# Designing a minibinder against an OsmC/Ohr family protein

The binder covers a mostly helical surface of the target, where lysines and arginines surround a few hydrophobic side chains. The target is an OsmC/Ohr family protein from candidate phyla bacteria, possibly a single domain of it, and the binder has 65 residues. All structures and outcomes here are computed, and none has been confirmed by experiment.

Target sequence: MTKKVEVEWKEDLRFFSKKGEYEIVMNSSKDEEVMKNNFSPMELLLVSLAGCTGMDVISILKKMRQDVKNFKVTVTGERADEHPKIYTRINIHYHFEGSGIEKDKVERAIELSYNKYCSVSAMLKKSSDMSYTYEIKSI

Starting binder: GVTVAELLEILMELSKETDAGADAIKVVVDYTDDPDEEFSEETAAKIISAVLNGISARPYIEAYQ

Structure prediction before any mutation:
Amino acid sequence: MTKKVEVEWKEDLRFFSKKGEYEIVMNSSKDEEVMKNNFSPMELLLVSLAGCTGMDVISILKKMRQDVKNFKVTVTGERADEHPKIYTRINIHYHFEGSGIEKDKVERAIELSYNKYCSVSAMLKKSSDMSYTYEIKSI
Amino acid sequence: GVTVAELLEILMELSKETDAGADAIKVVVDYTDDPDEEFSEETAAKIISAVLNGISARPYIEAYQ
């Protein structure tokens, strides 16, 4: 019923969270070398959005006989200039590769996730201008 | 019989008009493994009728044979 996560401090601004055998690490640093290999807390919101809507879309398309061979969701976000620097604009871009993928089914699956199923989208829409785009590559 | 893929095509059309249709899509996707699985014509009719009447189709989908 209630969902709980714990995030533990490790060092500096490095934090981690474990669930079973899975681990998520996050960091914040002015050092570009550190951030090349670390997600920030704000980036994890985008990862969560991509995962949530991606699960909706791929599960629907598979059941509608869409032969999707490769699938990726790219989420980009722009942040406010002043604190708190929330996301003010977010785009969700879906990449599909496969044979005979039907545009209408892709559009409908995305629309259902965006408007009904994806809880992360519903939450972020309250504070961001959200949009989506997609591309289909025949292989 | 009516395949999962065929039923989803119908439900997608109905979902433009009702939340019951969108809810039914989610349940069908969650309770089936393969687009070629079949619902009996009687069960499919019950699912569609529930959606058209704005009521939950979940009981019929969960009990599908």

The binder presents its first two helices and the loop that follows them. Each design applies one or more swaps to the template, meaning the best design so far, and is compared with it.

## 1. Positions 3 and 5

Swapping threonine 3 to glutamine and alanine 5 to leucine compromises predicted affinity. Binder position 3 only grazes the target's Arg65, before and after. In helix 1, Ala5 rests against Arg65, and leucine also reaches the target's Met64. That added contact does not explain the loss, and both swaps are dropped.

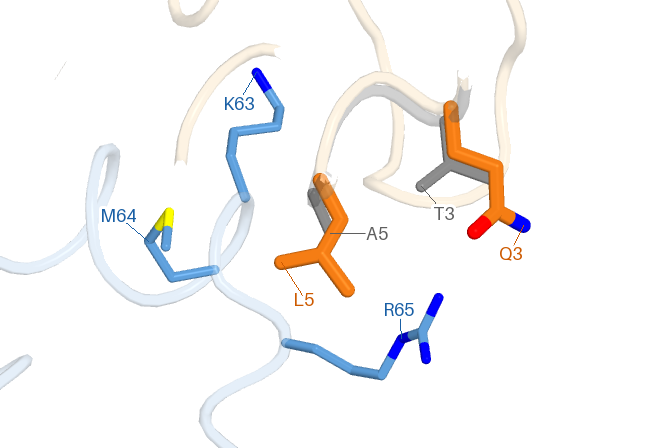
Threonine 3 to glutamine and alanine 5 to leucine near target Lys63, Met64 and Arg65, with old side chains gray, new ones orange and target residues blue. Each close-up shows one of several predicted models, with close polar atoms joined by dashes; the text follows the consensus of the predictions, so the two can differ.

## 2. Positions 5, 23 and 29

For alanine 5 to glutamine, aspartate 23 to glutamate and valine 29 to arginine, the computed verdict is strongly detrimental. No reliable binding arrangement emerges. In the template, Val29 of helix 2 nestles against the target's Ser59, Ile60 and Lys63, while Asp23 has no stable partner. A long, charged arginine may fit Val29's site poorly, though any of the swaps could contribute. None is kept.

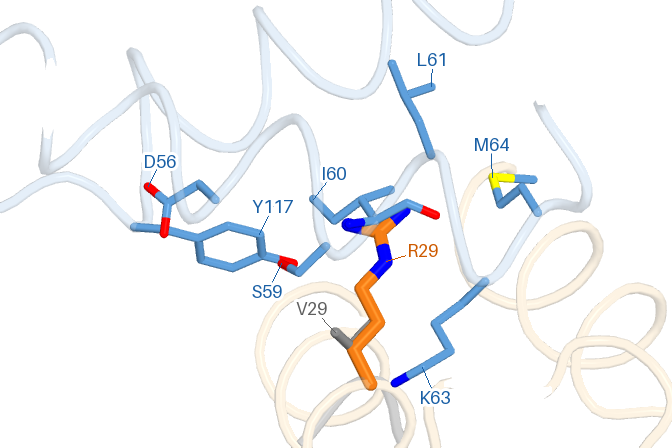
Valine 29 to arginine, overlaid on the earlier pose, near target Ser59, Ile60 and Lys63.

## 3. Positions 4, 26 and 32

According to the structural model, valine 4 to aspartate, lysine 26 to tyrosine and threonine 32 to asparagine together decrease binding. The binder's placement becomes uncertain. In the template, Val4 leans on the target's Lys63, Thr32 shares a backbone hydrogen bond with that lysine, and Lys26 lies against the target's Tyr117. With three contact positions altered at once, the cause is unresolved, and the template stays.

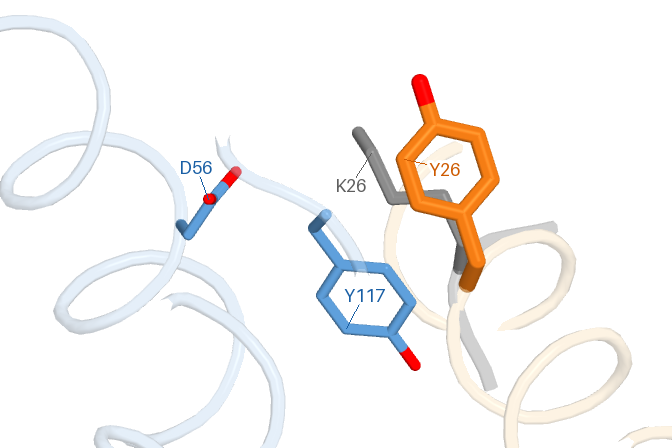
Lysine 26 to tyrosine beside target Asp56 and Tyr117.

## 4. Position 26

Taken alone, lysine 26 to arginine is expected to bind more tightly than the template. In helix 2, the lysine only lies against the target's Tyr117. Arginine keeps that contact and adds a salt bridge to the target's Asp56 and a hydrogen bond to Ser59. Its broad guanidinium group can serve several partners at once, which probably accounts for the gain. This design becomes the template.

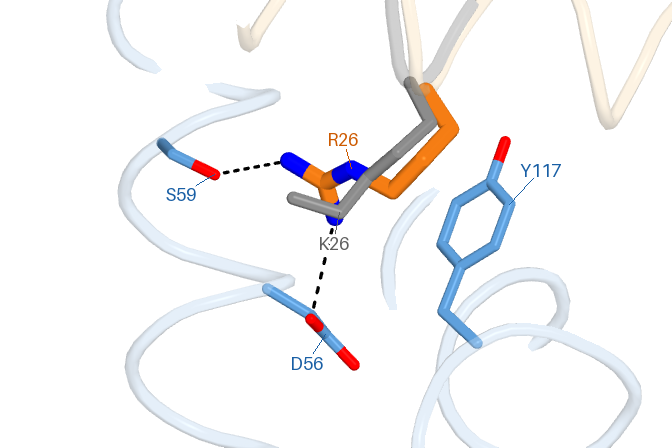
Lysine 26 to arginine with target Asp56, Ser59 and Tyr117.

## 5. Position 15

The serine 15 to glutamine swap lowers predicted affinity. In helix 1, Ser15 hydrogen bonds with the target's Arg108 through both backbone and side chain, whereas glutamine finds no lasting partner. The binder's Glu13 and Glu17 pick up contacts with the target's Arg108 and Lys116, but Val4 leaves Lys63. The short serine seems better matched to the spacing here, and it stays.

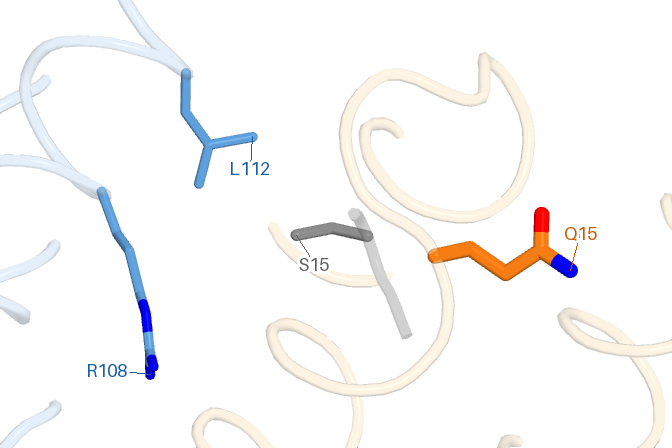
Serine 15 to glutamine near target Arg108 and Leu112.

## 6. Position 26

Arginine 26 to glutamate is computed to be strongly detrimental. The model can no longer place the binder with confidence. Glutamate would set a negative charge near the target's Asp56, likely turning a salt bridge into repulsion. This fits the earlier designs, in which arginine outperforms lysine and the tyrosine variant loses ground. Arg26 is retained.

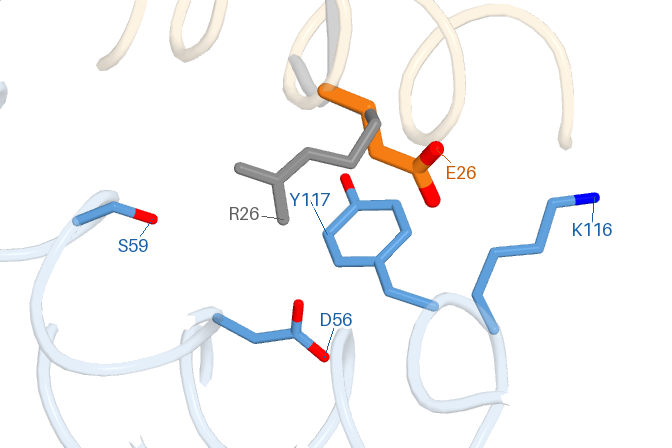
Arginine 26 to glutamate, overlaid on the earlier pose, with target Asp56, Ser59, Lys116 and Tyr117.

## 7. Position 36

In the structural model, aspartate 36 to glutamine decreases binding. Asp36 sits in the loop after helix 2 and forms a salt bridge with the target's Arg65. Neutral glutamine holds no consistent contact, suggesting that the charge is what makes this position useful. The template keeps its aspartate.

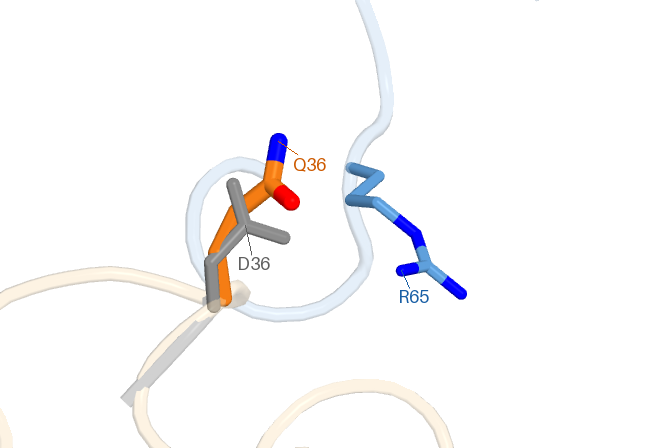
Aspartate 36 to glutamine beside target Arg65.

## 8. Positions 22 and 36

With alanine 22 to proline and aspartate 36 to methionine, the design is expected to bind far less tightly. Pro22 preserves alanine's contacts with the target's Lys116 and Tyr117 and adds Leu112, but proline can strain a helix. Met36 touches the target's Arg65 without a salt bridge. The binder also loses Val4's contact with Lys63 and Ser15's backbone bond with Arg108. Either swap could be responsible, and both are discarded.

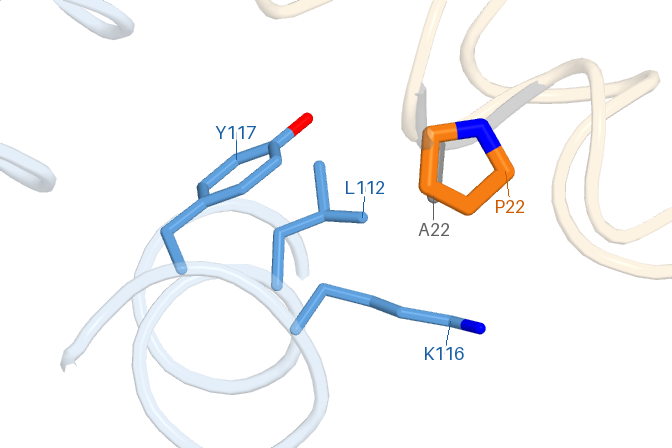
Alanine 22 to proline among target Leu112, Lys116 and Tyr117.

## 9. Positions 23 and 33

Swapping aspartate 23 to glutamine and aspartate 33 to phenylalanine severely compromises predicted affinity. In this template, Asp23 of helix 2 pairs with the target's Lys116, and glutamine gives up that salt bridge. Loop position 33 just brushes the target's Lys63 with either side chain. Removing two acids facing a basic surface may hurt, but their effects cannot be separated. The template is unchanged.

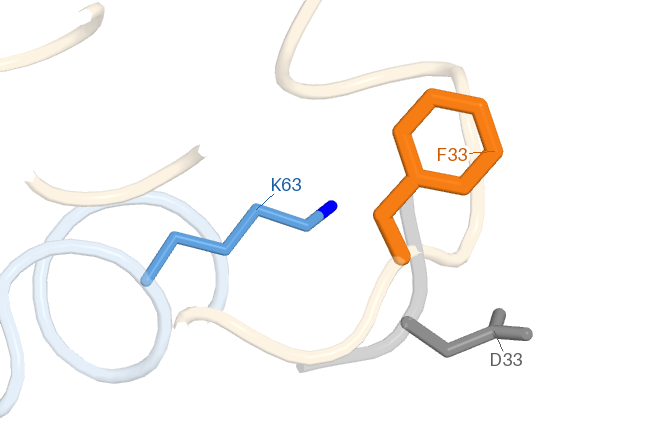
Aspartate 33 to phenylalanine near target Lys63.

## 10. Positions 6, 10 and 33

For glutamate 6 to aspartate, isoleucine 10 to valine and aspartate 33 to lysine, the computed verdict is beneficial. In helix 1, Asp6 forms a salt bridge with the target's Arg65 that glutamate lacks. Position 10 stays clear of the target, and position 33 still only skims its Lys63. The new bridge may help, although no design isolates it. The gain also suggests that position 33 need not be acidic. All three swaps enter the template.

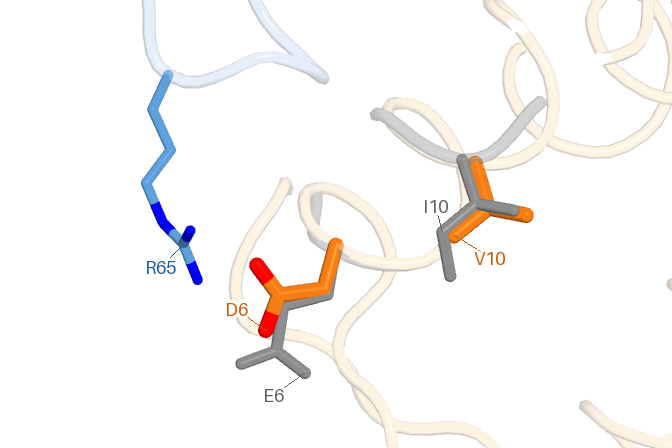
Glutamate 6 to aspartate and isoleucine 10 to valine, with target Arg65.

## 11. Positions 62 and 64

According to the model, glutamate 62 to lysine and tyrosine 64 to histidine together increase binding. Both lie in the binder's helix 4 and make no sustained contact with the target, before or after. The contacts therefore offer no explanation, though an effect on the binder's own fold is possible. Both swaps are carried forward.

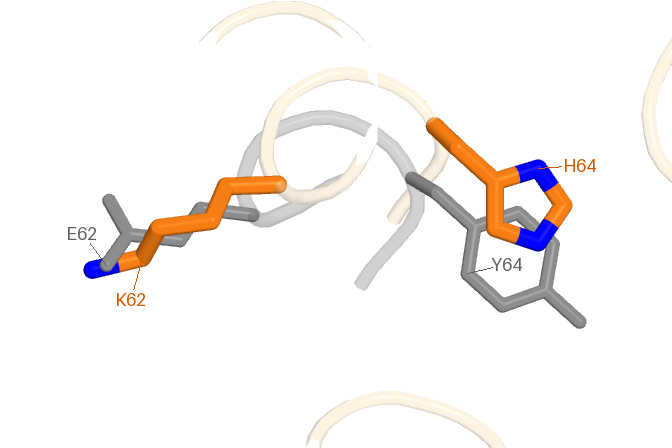
Glutamate 62 to lysine and tyrosine 64 to histidine, with no target residue close enough to draw.

## 12. Positions 5, 15 and 35

The design with alanine 5 to tyrosine, serine 15 to glutamate and proline 35 to aspartate is predicted to bind less tightly. Tyr5 extends from the target's Arg65 to Met64. Glu15 trades serine's hydrogen bonds with the target's Arg108 for a salt bridge and touches Leu112. Asp35 keeps proline's contacts with the target's Lys63 and Arg65 and adds a salt bridge to the latter. These additions may not make up for losing serine's fit or proline's rigidity. The template stands.

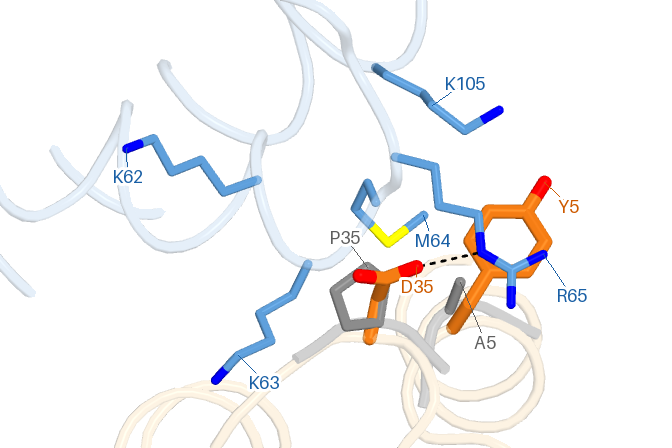
Proline 35 to aspartate and alanine 5 to tyrosine near target Lys63, Met64 and Arg65.

## 13. Positions 5, 19 and 35

Swapping alanine 5 to aspartate, aspartate 19 to alanine and proline 35 to serine sharply reduces predicted affinity. No dependable pose remains. Alanine cannot form Asp19's salt bridge from helix 2 to the target's Lys116, and the other swaps alter two residues that rest on the target's Arg65. Disturbing both ends of the interface may be too much, and none of the swaps is adopted.

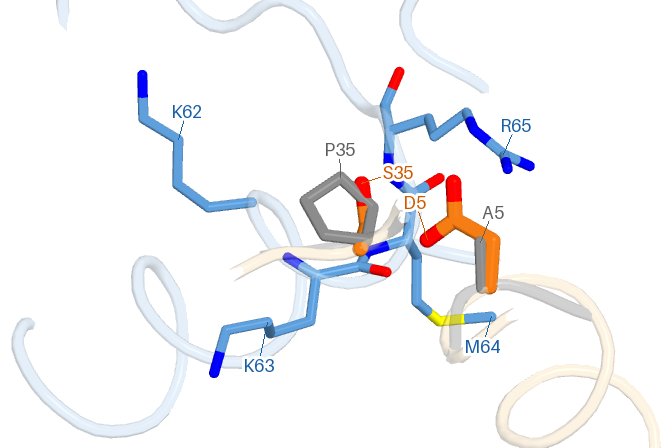
Alanine 5 to aspartate and proline 35 to serine, overlaid on the earlier pose, near target Lys63, Met64 and Arg65.

## 14. Position 25

Isoleucine 25 to asparagine gets a strongly detrimental computed verdict. Ile25, in helix 2, presses against the target's Leu112, and with asparagine the model finds no convincing pose. A polar amide is costly to bury against leucine, so this position probably needs a hydrophobic side chain. Ile25 stays.

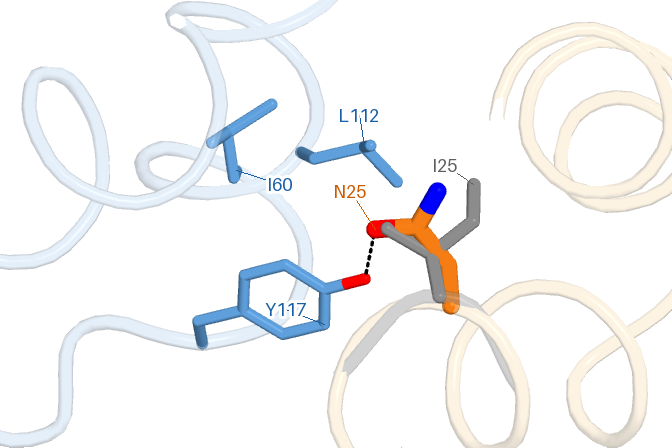
Isoleucine 25 to asparagine among target Ile60, Leu112 and Tyr117.

## 15. Positions 35 and 36

The structural model indicates that proline 35 to methionine with aspartate 36 to tryptophan greatly decreases binding. The complex has no well-defined arrangement. The pair removes both the proline lying against the target's Lys63 and Arg65 and the acid that pairs with Arg65. Large uncharged side chains seem poor substitutes, in line with the other losses at these loop positions. Both swaps are dropped.

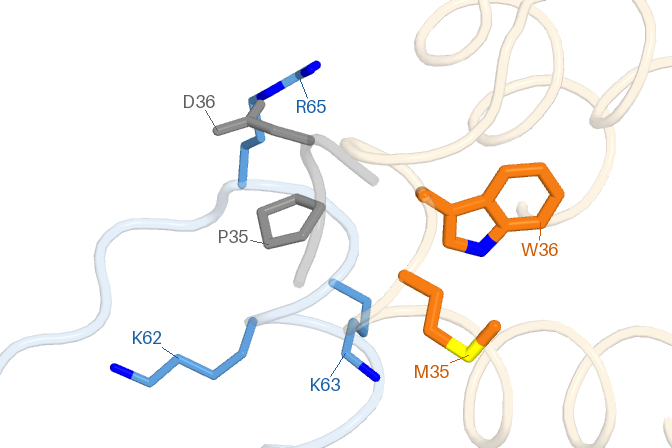
Proline 35 to methionine and aspartate 36 to tryptophan, overlaid on the earlier pose, by target Lys62, Lys63 and Arg65.

## 16. Positions 25 and 29

With isoleucine 25 to valine and valine 29 to leucine, the design is expected to bind much less tightly. The shorter Val25 hardly reaches the target's Leu112. Leu29 holds on to the target's Ile60 and Lys63 but loses Ser59, as does the binder's Arg26. New contacts from the binder's Met12, Lys16 and Arg26 evidently do not compensate. Both swaps stay hydrophobic, so shape appears to matter too, though their shares are unknown. Neither is kept.

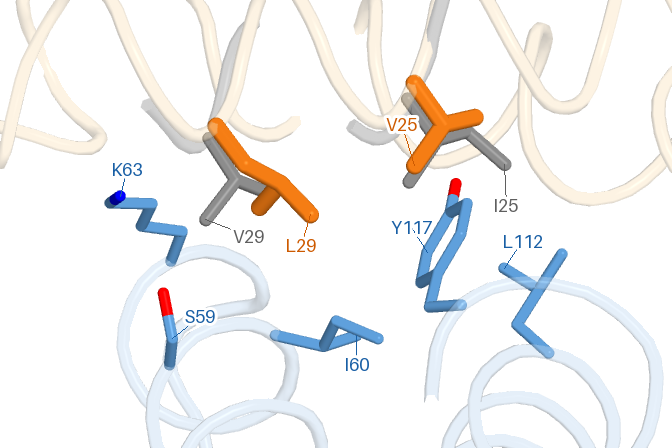
Valine 29 to leucine and isoleucine 25 to valine with target Ser59, Ile60, Lys63, Leu112 and Tyr117.

## 17. Positions 6 and 9

Swapping aspartate 6 to glutamate and glutamate 9 to aspartate leaves predicted affinity about the same. Asp9 keeps glutamate's salt bridge to the target's Lys105, though it no longer lies against that residue. Asp6 only grazes the target's Arg65 in this template, so glutamate has little to lose, which casts doubt on the bridge seen in design 10. The template is retained.

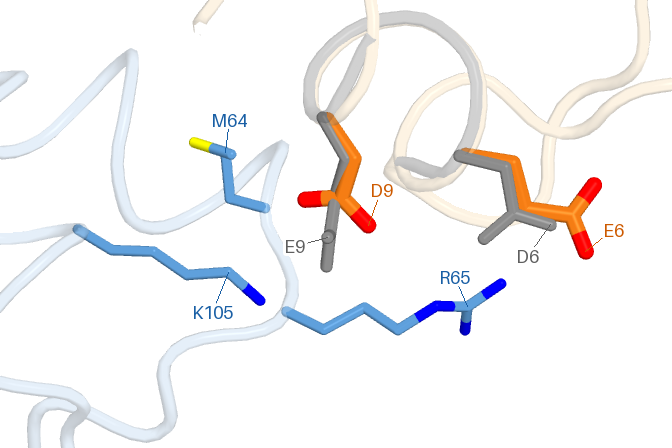
Glutamate 9 to aspartate and aspartate 6 to glutamate near target Met64, Arg65 and Lys105.

## The best design and what the predictions favor

The best binder is design 11: GVTVADLLEVLMELSKETDAGADAIRVVVDYTKDPDEEFSEETAAKIISAVLNGISARPYIKAHQ

It carries Asp6, Val10, Arg26, Lys33, Lys62 and His64. It is predicted to bind far better than the starting design, with a confidently modelled interface.

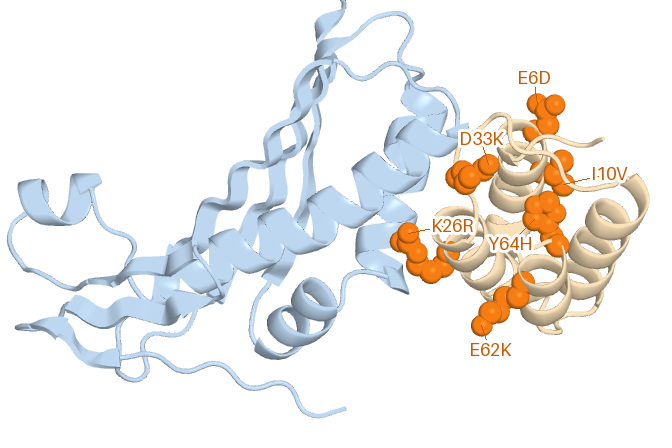
The final complex, with the target pale blue, the binder pale orange and side chains that differ from the start as orange spheres.

The predictions favor a closely fitted hydrophobic center, with the binder's Ile25 on the target's Leu112 and Val29 against Ser59, Ile60 and Lys63. The binder's Leu8 and Met12 add packing around the target's Met64, though neither is varied here. Arginine suits binder position 26, where it engages the target's Asp56, Ser59 and Tyr117 together.

Around this center, the predictions favor serine at binder position 15 for the target's Arg108 and aspartate at 36 for Arg65. Asp19 pairs with the target's Lys116, and either acid at position 9 appears to serve Lys105. Ala5 and Pro35 are worth keeping, although their replacements fail only in combination with other swaps.

The predictions argue against an acid at binder position 26, a polar residue at 25, resizing 25 and 29 together, longer side chains at 15 and losing the charge at 36. On this surface, additional contacts alone do not ensure tighter predicted binding.